User: The target is a putative 3-methyladenine DNA glycosylase from the Terrabacteria group.

Target sequence: MSAWPTESEPIPGVTGARVEREFFDRDPREAASELLGTILLSRAGGGLTGGRIVETEAYLGSDDPGSHAATRGITVRNAVMYGPPGSVYVYFTYGNHHMLNLVCGPEGVAGAVLIRALEPLVGVGTMRARRPGRADHELTNGPGKLASALGVDLTHNGGVLGEGDLAVYHASGPFNHEVSKSGRVGLGAGFELELRYFLTGSPYVSRGRTGPPTQRRSRAHRHRN

Starting minibinder: LSEEQIEELEDLLEMLDDNQKELFKTIGKLQAQIERLKKEVEEARKAGDEKKLKKTIRDLINSKVVLVITKYIVIDMVIYNARKMEEVLEE

Predicted complex (target, then binder):
Amino acid sequence: MSAWPTESEPIPGVTGARVEREFFDRDPREAASELLGTILLSRAGGGLTGGRIVETEAYLGSDDPGSHAATRGITVRNAVMYGPPGSVYVYFTYGNHHMLNLVCGPEGVAGAVLIRALEPLVGVGTMRARRPGRADHELTNGPGKLASALGVDLTHNGGVLGEGDLAVYHASGPFNHEVSKSGRVGLGAGFELELRYFLTGSPYVSRGRTGPPTQRRSRAHRHRN
Amino acid sequence: LSEEQIEELEDLLEMLDDNQKELFKTIGKLQAQIERLKKEVEEARKAGDEKKLKKTIRDLINSKVVLVITKYIVIDMVIYNARKMEEVLEE
């Protein structure tokens, strides 16, 4: 598989320069905020899809009670989270959802940004085929939804941004936006930390609520993935 | 058993079926990817393309590791589901 272009625009008028791995060699909070407005592209599943990142969550590793690293330490399942910056960390939830994370910070330190929602911009027809019966604003307004729309699954776990099926690009022109913060969605612990970032007023932000999962939603899904 | 408990058990069984289907689909994709990468390693070796050979070997190793991880997830899913069903039966 050929690398994604660094200097050409894969989607003229939409994408600018590729976001390089060095971007992710920083605190997950900084990466999560600065990823807002960038363009996530996927060629997974044989079609080009993508959108503007409108909502992220930072996970700080072993100091963060809401992260996999804090609850279980390093495991076979979460080992990618300790990888080099710009690694792709995908996990599967028991609610049949894939969760796309981008690894941040130096190798050996757990840290990641969960991509929670996109504004769909590229390959919207392919997204509709993957998520039939959904309005366009519901194609990618949640982490499981956007993973499905982009064709992301466990085969992408441990990949490298820009080398496999996934890449992140700056937007092609200025993108003025305001950033809002809140507690993270669906956590039993650590939800009071303001580590969720989103574009203020975006209609594509997920409808999840901060704090623990609701009892009706969470009986089968209460446990952290 | 109450009707609520029966409905919850039925939901858990349906979710187990959906989760198994997705995980086995992923196992199949990984097995096919591994076979493609084995061929690409051989092609890169014959062509003498050292840069491609190293990258393709890394991708092959990663795919094999993810296949193992996915198999562990299946085992954990069975254990998790059994525990959840026992919790419902004890309510």

All structures and outcomes here come from comparing computed predictions, not from measurements. What does the first step, E4D+V65F, do?

Model: It outperforms the start in silico and becomes the incumbent. On binder helix 2, V65 has no stable partner, whereas the larger F65 reaches target V76 and A79. Binder R58 also gains a salt bridge to target E163. Position 4 stays out of contact, so F65 is the likelier contributor, though neither mutation is isolated.

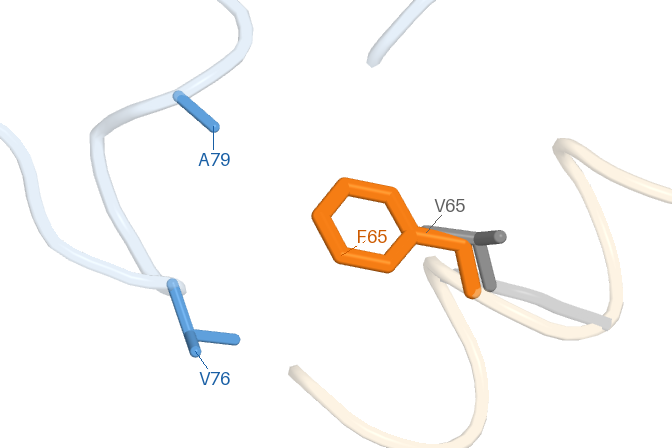
V65F beside target V76 and A79, with the old side chain gray, the new one orange and target residues blue. In every panel, a dashed line is a polar contact in that particular model; the discussion ignores those that don't recur across predictions.

User: What about L23R?

Model: The modelled interaction gets much weaker, so L23 stays. This helix 1 leucine rests against target F92, while the variant has no reliable placement. A charge is probably poorly tolerated at this hydrophobic contact.

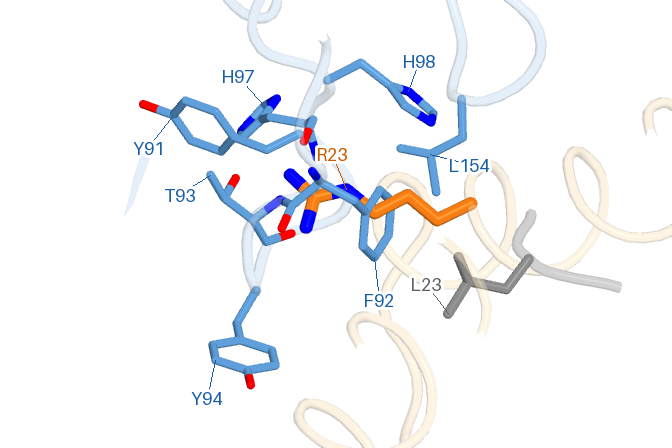
L23R laid onto the earlier pose, near target F92, Y94, H98 and L154.

User: And E22N+Y80F?

Model: It underperforms badly in silico and is dropped. Binder E22 lies against target N96 and H98, near the like-charged D153, and binder Y80 touches target Y94. The variant cannot be placed confidently, leaving it unclear whether shortening and neutralizing E22 or removing the Y80 hydroxyl is responsible.

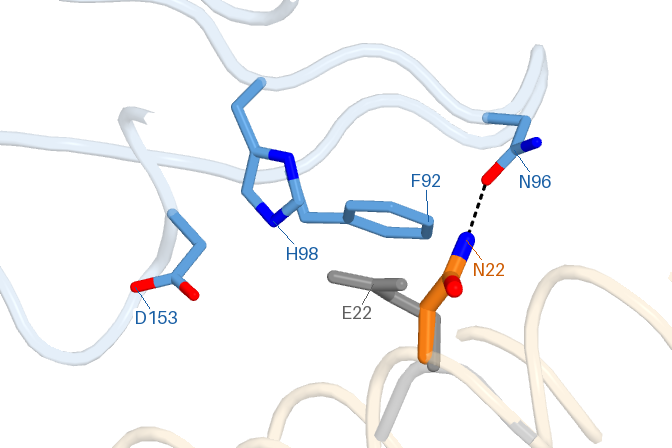
E22N with target F92, N96, H98 and D153.

User: How does E8R+Q33R fare?

Model: The modelled interaction gets stronger, and both helix 1 mutations are kept. Q33 only grazes target T155, whereas R33 hydrogen-bonds to its backbone, plausibly thanks to its longer reach. Position 8 has no lasting contact in either design, and binder N19 loses a hydrogen bond to the target's N96 backbone.

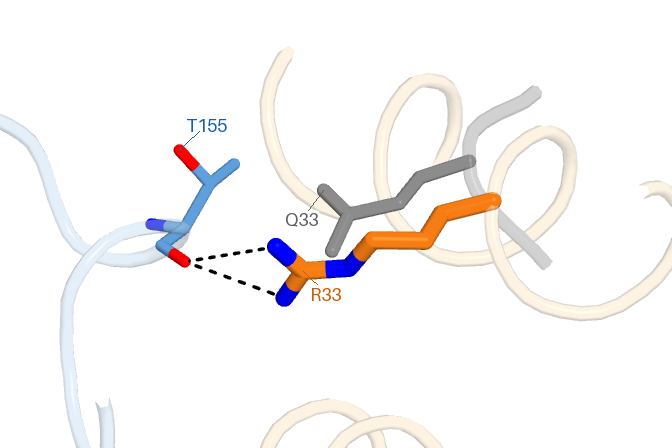
Q33R with target T155.

User: What happens with D76G?

Model: It falls far below the incumbent in silico and is discarded. On binder helix 2, D76 forms a salt bridge with target R77; with glycine, no dependable binding mode emerges. Leaving R77 without an acidic partner may be the cause.

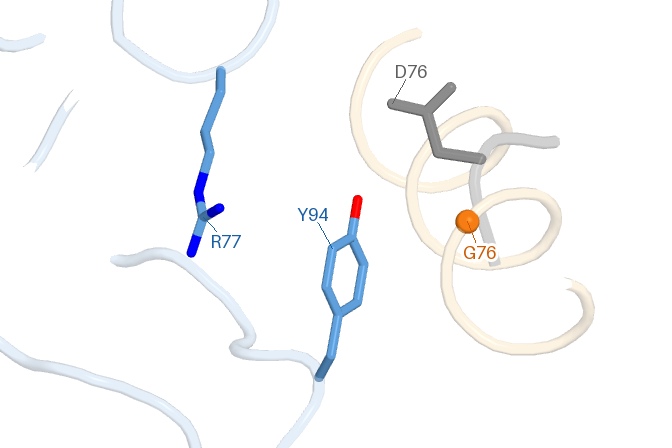
D76G with target R77 and Y94.

User: And E22L+R33K?

Model: This step weakens the modelled interaction, so the incumbent stands. Replacing binder E22 with leucine removes a like charge near target D153, keeps contact with target F92 and trades H98 for N96. Binder K33 retains the bond to target T155's backbone, and binder N19 gains one to target N96. These contacts do not explain the decline.

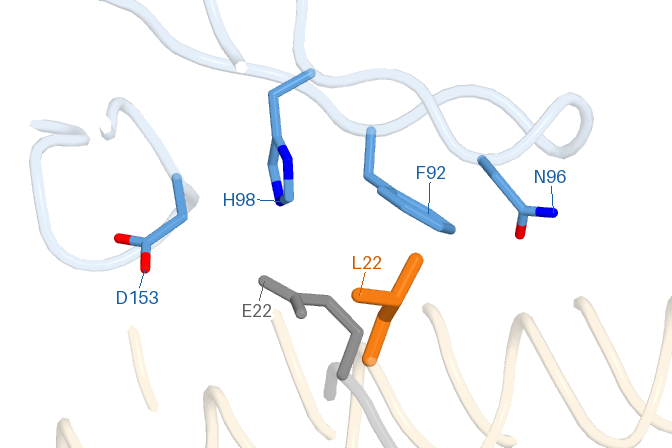
E22L with target F92, N96, H98 and D153.

User: What does M77S do?

Model: It outperforms the incumbent in silico and replaces it. Both side chains touch target Y94 from helix 2, but now binder N19 also lies against Y94 and binder D76 hydrogen-bonds to it. The small serine may let the tyrosine settle among these neighbors.

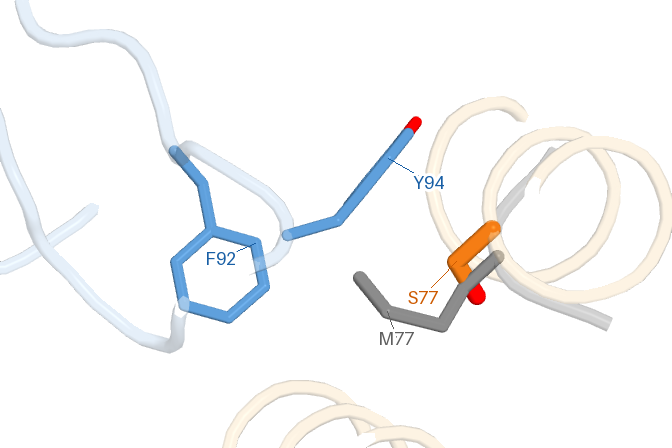
M77S with target F92 and Y94.

User: How does D76G fare with S77 in place?

Model: The modelled interaction again gets far weaker, and D76 stays. Glycine removes the carboxylate that pairs with target R77 and now also bonds to target Y94. That loss probably explains why the variant's placement is uncertain.

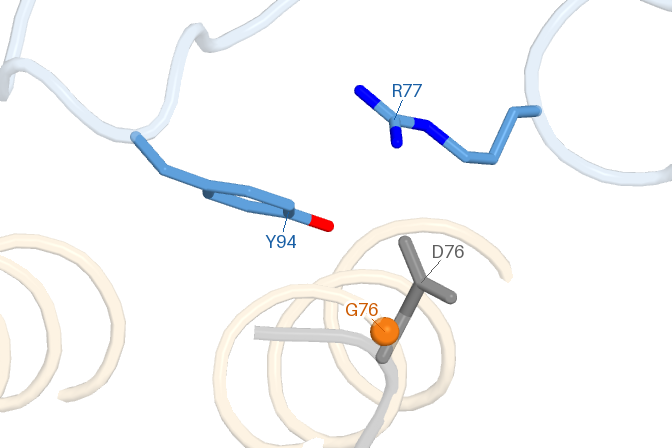
D76G laid onto the earlier pose, with target R77 and Y94.

User: What about D18H?

Model: It underperforms in silico and is set aside. On helix 1, D18 only brushes target N96, while H18 rests against it. However, binder N19 loses its packing against target Y94, as does binder E22 against target H98, suggesting that the ring disturbs more useful contacts nearby.

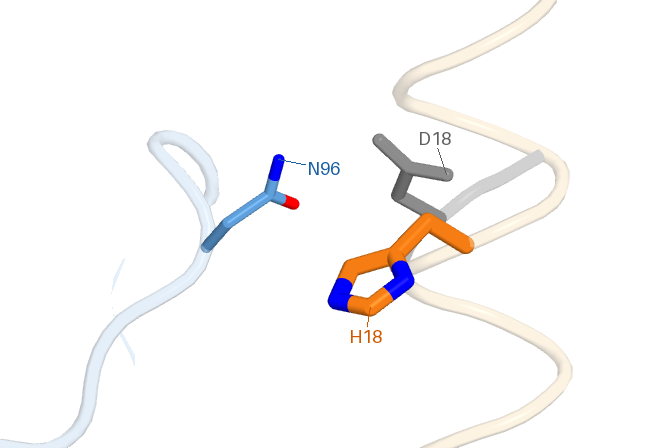
D18H with target N96.

User: And N19M+I69W?

Model: The modelled interaction weakens sharply, and neither mutation is kept. Binder M19 still touches target F92 and Y94 but lacks asparagine's hydrogen bonds to the Y94 and N96 backbone. On helix 2, I69 touches target V76, whereas W69 also reaches R77 and L154 and bonds to the V76 and R77 backbone. Binder I73 loses contact with target L154.

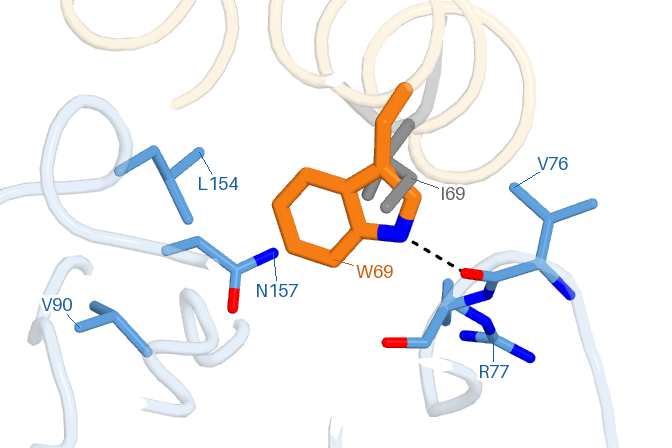
I69W with target V76, R77, V90, L154 and N157.

User: What does I69W do alone?

Model: It underperforms in silico, though less severely, so I69 stays. W69 again spreads across target V76, R77 and L154, but binder T26, V66 and I73 lose their respective contacts with target L154, N157 and R77. The bulky ring seems to crowd the interface, and the paired mutation's steeper fall suggests that N19's hydrogen bonds matter too.

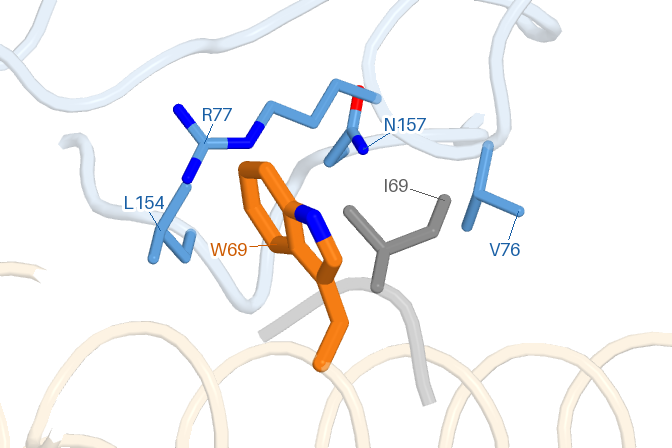
I69W with target V76, R77, L154 and N157.

User: How about N81H?

Model: The modelled interaction strengthens, giving a new incumbent. N81 on helix 2 has no consistent partner, while H81 meets target Y94, plausibly because one ring suits another. Binder M15 also gains contact with target G95, and binder N19 gains hydrogen bonds to target N96.

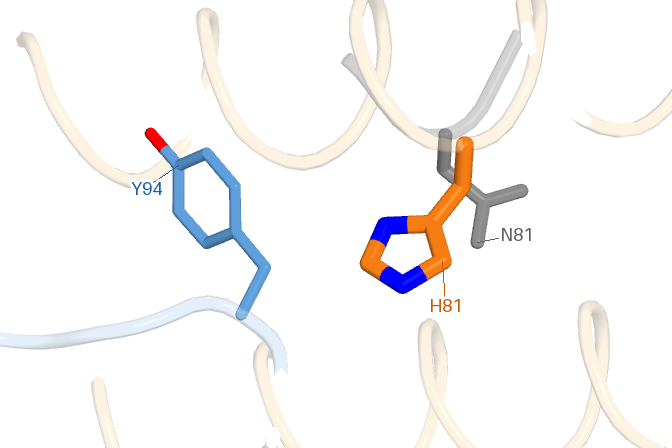
N81H with target Y94.

User: And R33M+S77F?

Model: The pair underperforms in silico and is dropped. Binder M33 touches target T155 but cannot donate arginine's hydrogen bond. Binder F77 extends beyond target Y94 to F92 and T93, and binder R58 pairs with target E163. Yet binder M15 loses target G95, binder I73 loses target Y94, and binder N19's backbone bond to target N96 disappears. Either the missing donor at 33 or crowding at 77 could be responsible.

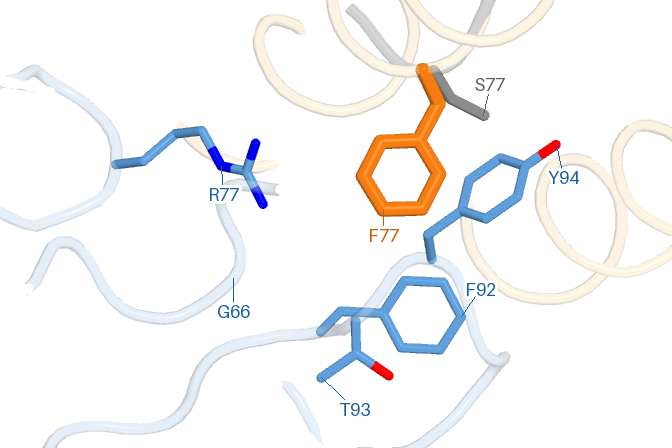
S77F with the old binder laid onto the new pose, near target F92, T93 and Y94.

User: What does K52G do?

Model: The modelled interaction is essentially unchanged, and the incumbent keeps K52. Neither residue at this helix 2 position engages the target steadily, which fits the neutral result.

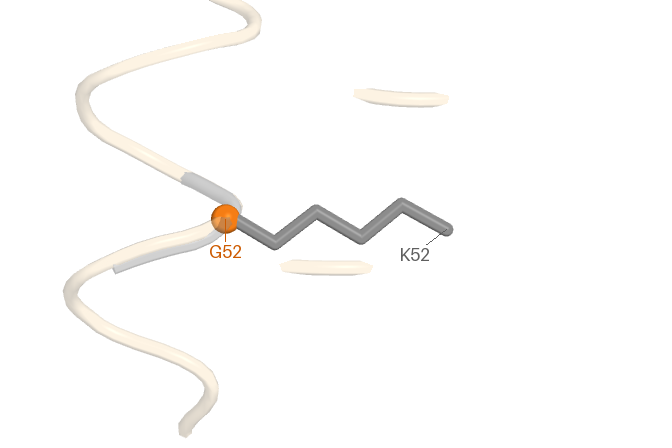
K52G with the old binder laid onto the new pose and no target residue close enough to draw.

User: What about I73E+D76G?

Model: It outperforms the incumbent in silico, and both mutations are kept. On helix 2, I73 simply touches target Y94, whereas E73 hydrogen-bonds to it and forms a salt bridge with target R77. These were D76's bonds, and G76 hardly reaches either residue. Binder T70 also gains contact with target L154. The acid has moved about one helical turn, which probably explains why glycine is tolerated here.

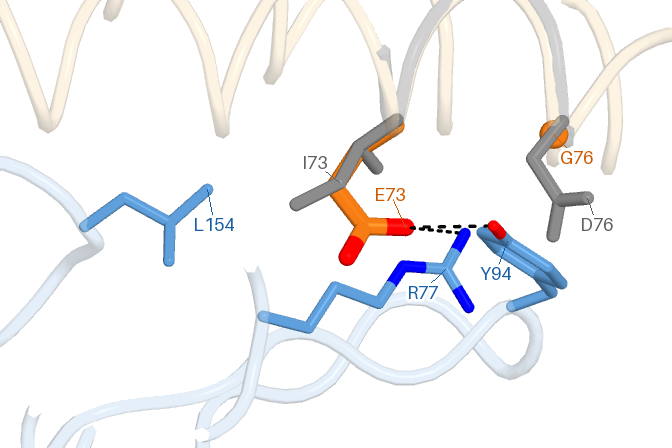
I73E+D76G with the old binder laid onto the new pose, near target R77, Y94 and L154.

User: Which design is best overall, and what does this target want?

Model: The best carries E4D+E8R+Q33R+V65F+I73E+D76G+M77S+N81H. It far outperforms the start in silico, with a confidently predicted interface.

Final sequence: LSEDQIERLEDLLEMLDDNQKELFKTIGKLQARIERLKKEVEEARKAGDEKKLKKTIRDLINSKFVLVITKYEVIGSVIYHARKMEEVLEE

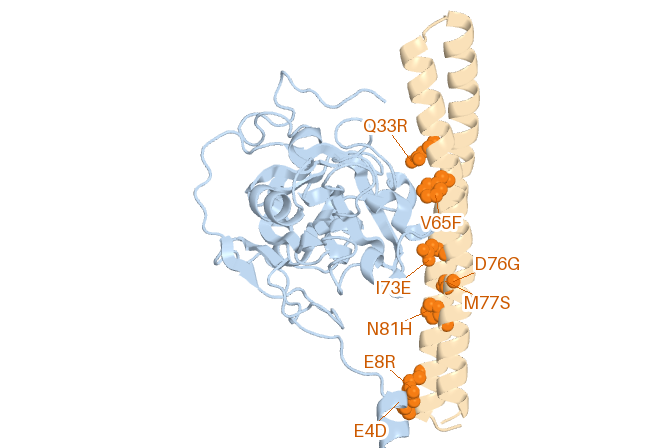
The final complex, with the target pale blue, the binder pale orange and side chains that differ from the start as orange spheres.

On binder helix 1, the predictions favor a hydrogen-bonding N19 beside target Y94 and N96, and a hydrophobic L23 against target F92. The best design also pairs K29 with target D153 and offers a long donor at 33 to target T155's backbone.

On helix 2, they favor an acid within reach of target R77 and Y94, supplied from 76 or, in the best design, 73. A small S77 and the rings of Y80 and H81 surround target Y94, a moderately sized I69 meets target V76, and N62 bonds to target N157's backbone. F65's early contacts do not persist in the final interface.

The predictions argue against arginine at binder position 23, extra bulk at 18 or 69, and removing the acid without a replacement. Giving up N19's hydrogen bonds also looks costly. A larger side chain can touch more of this target and still weaken the modelled interaction, apparently by displacing its neighbors.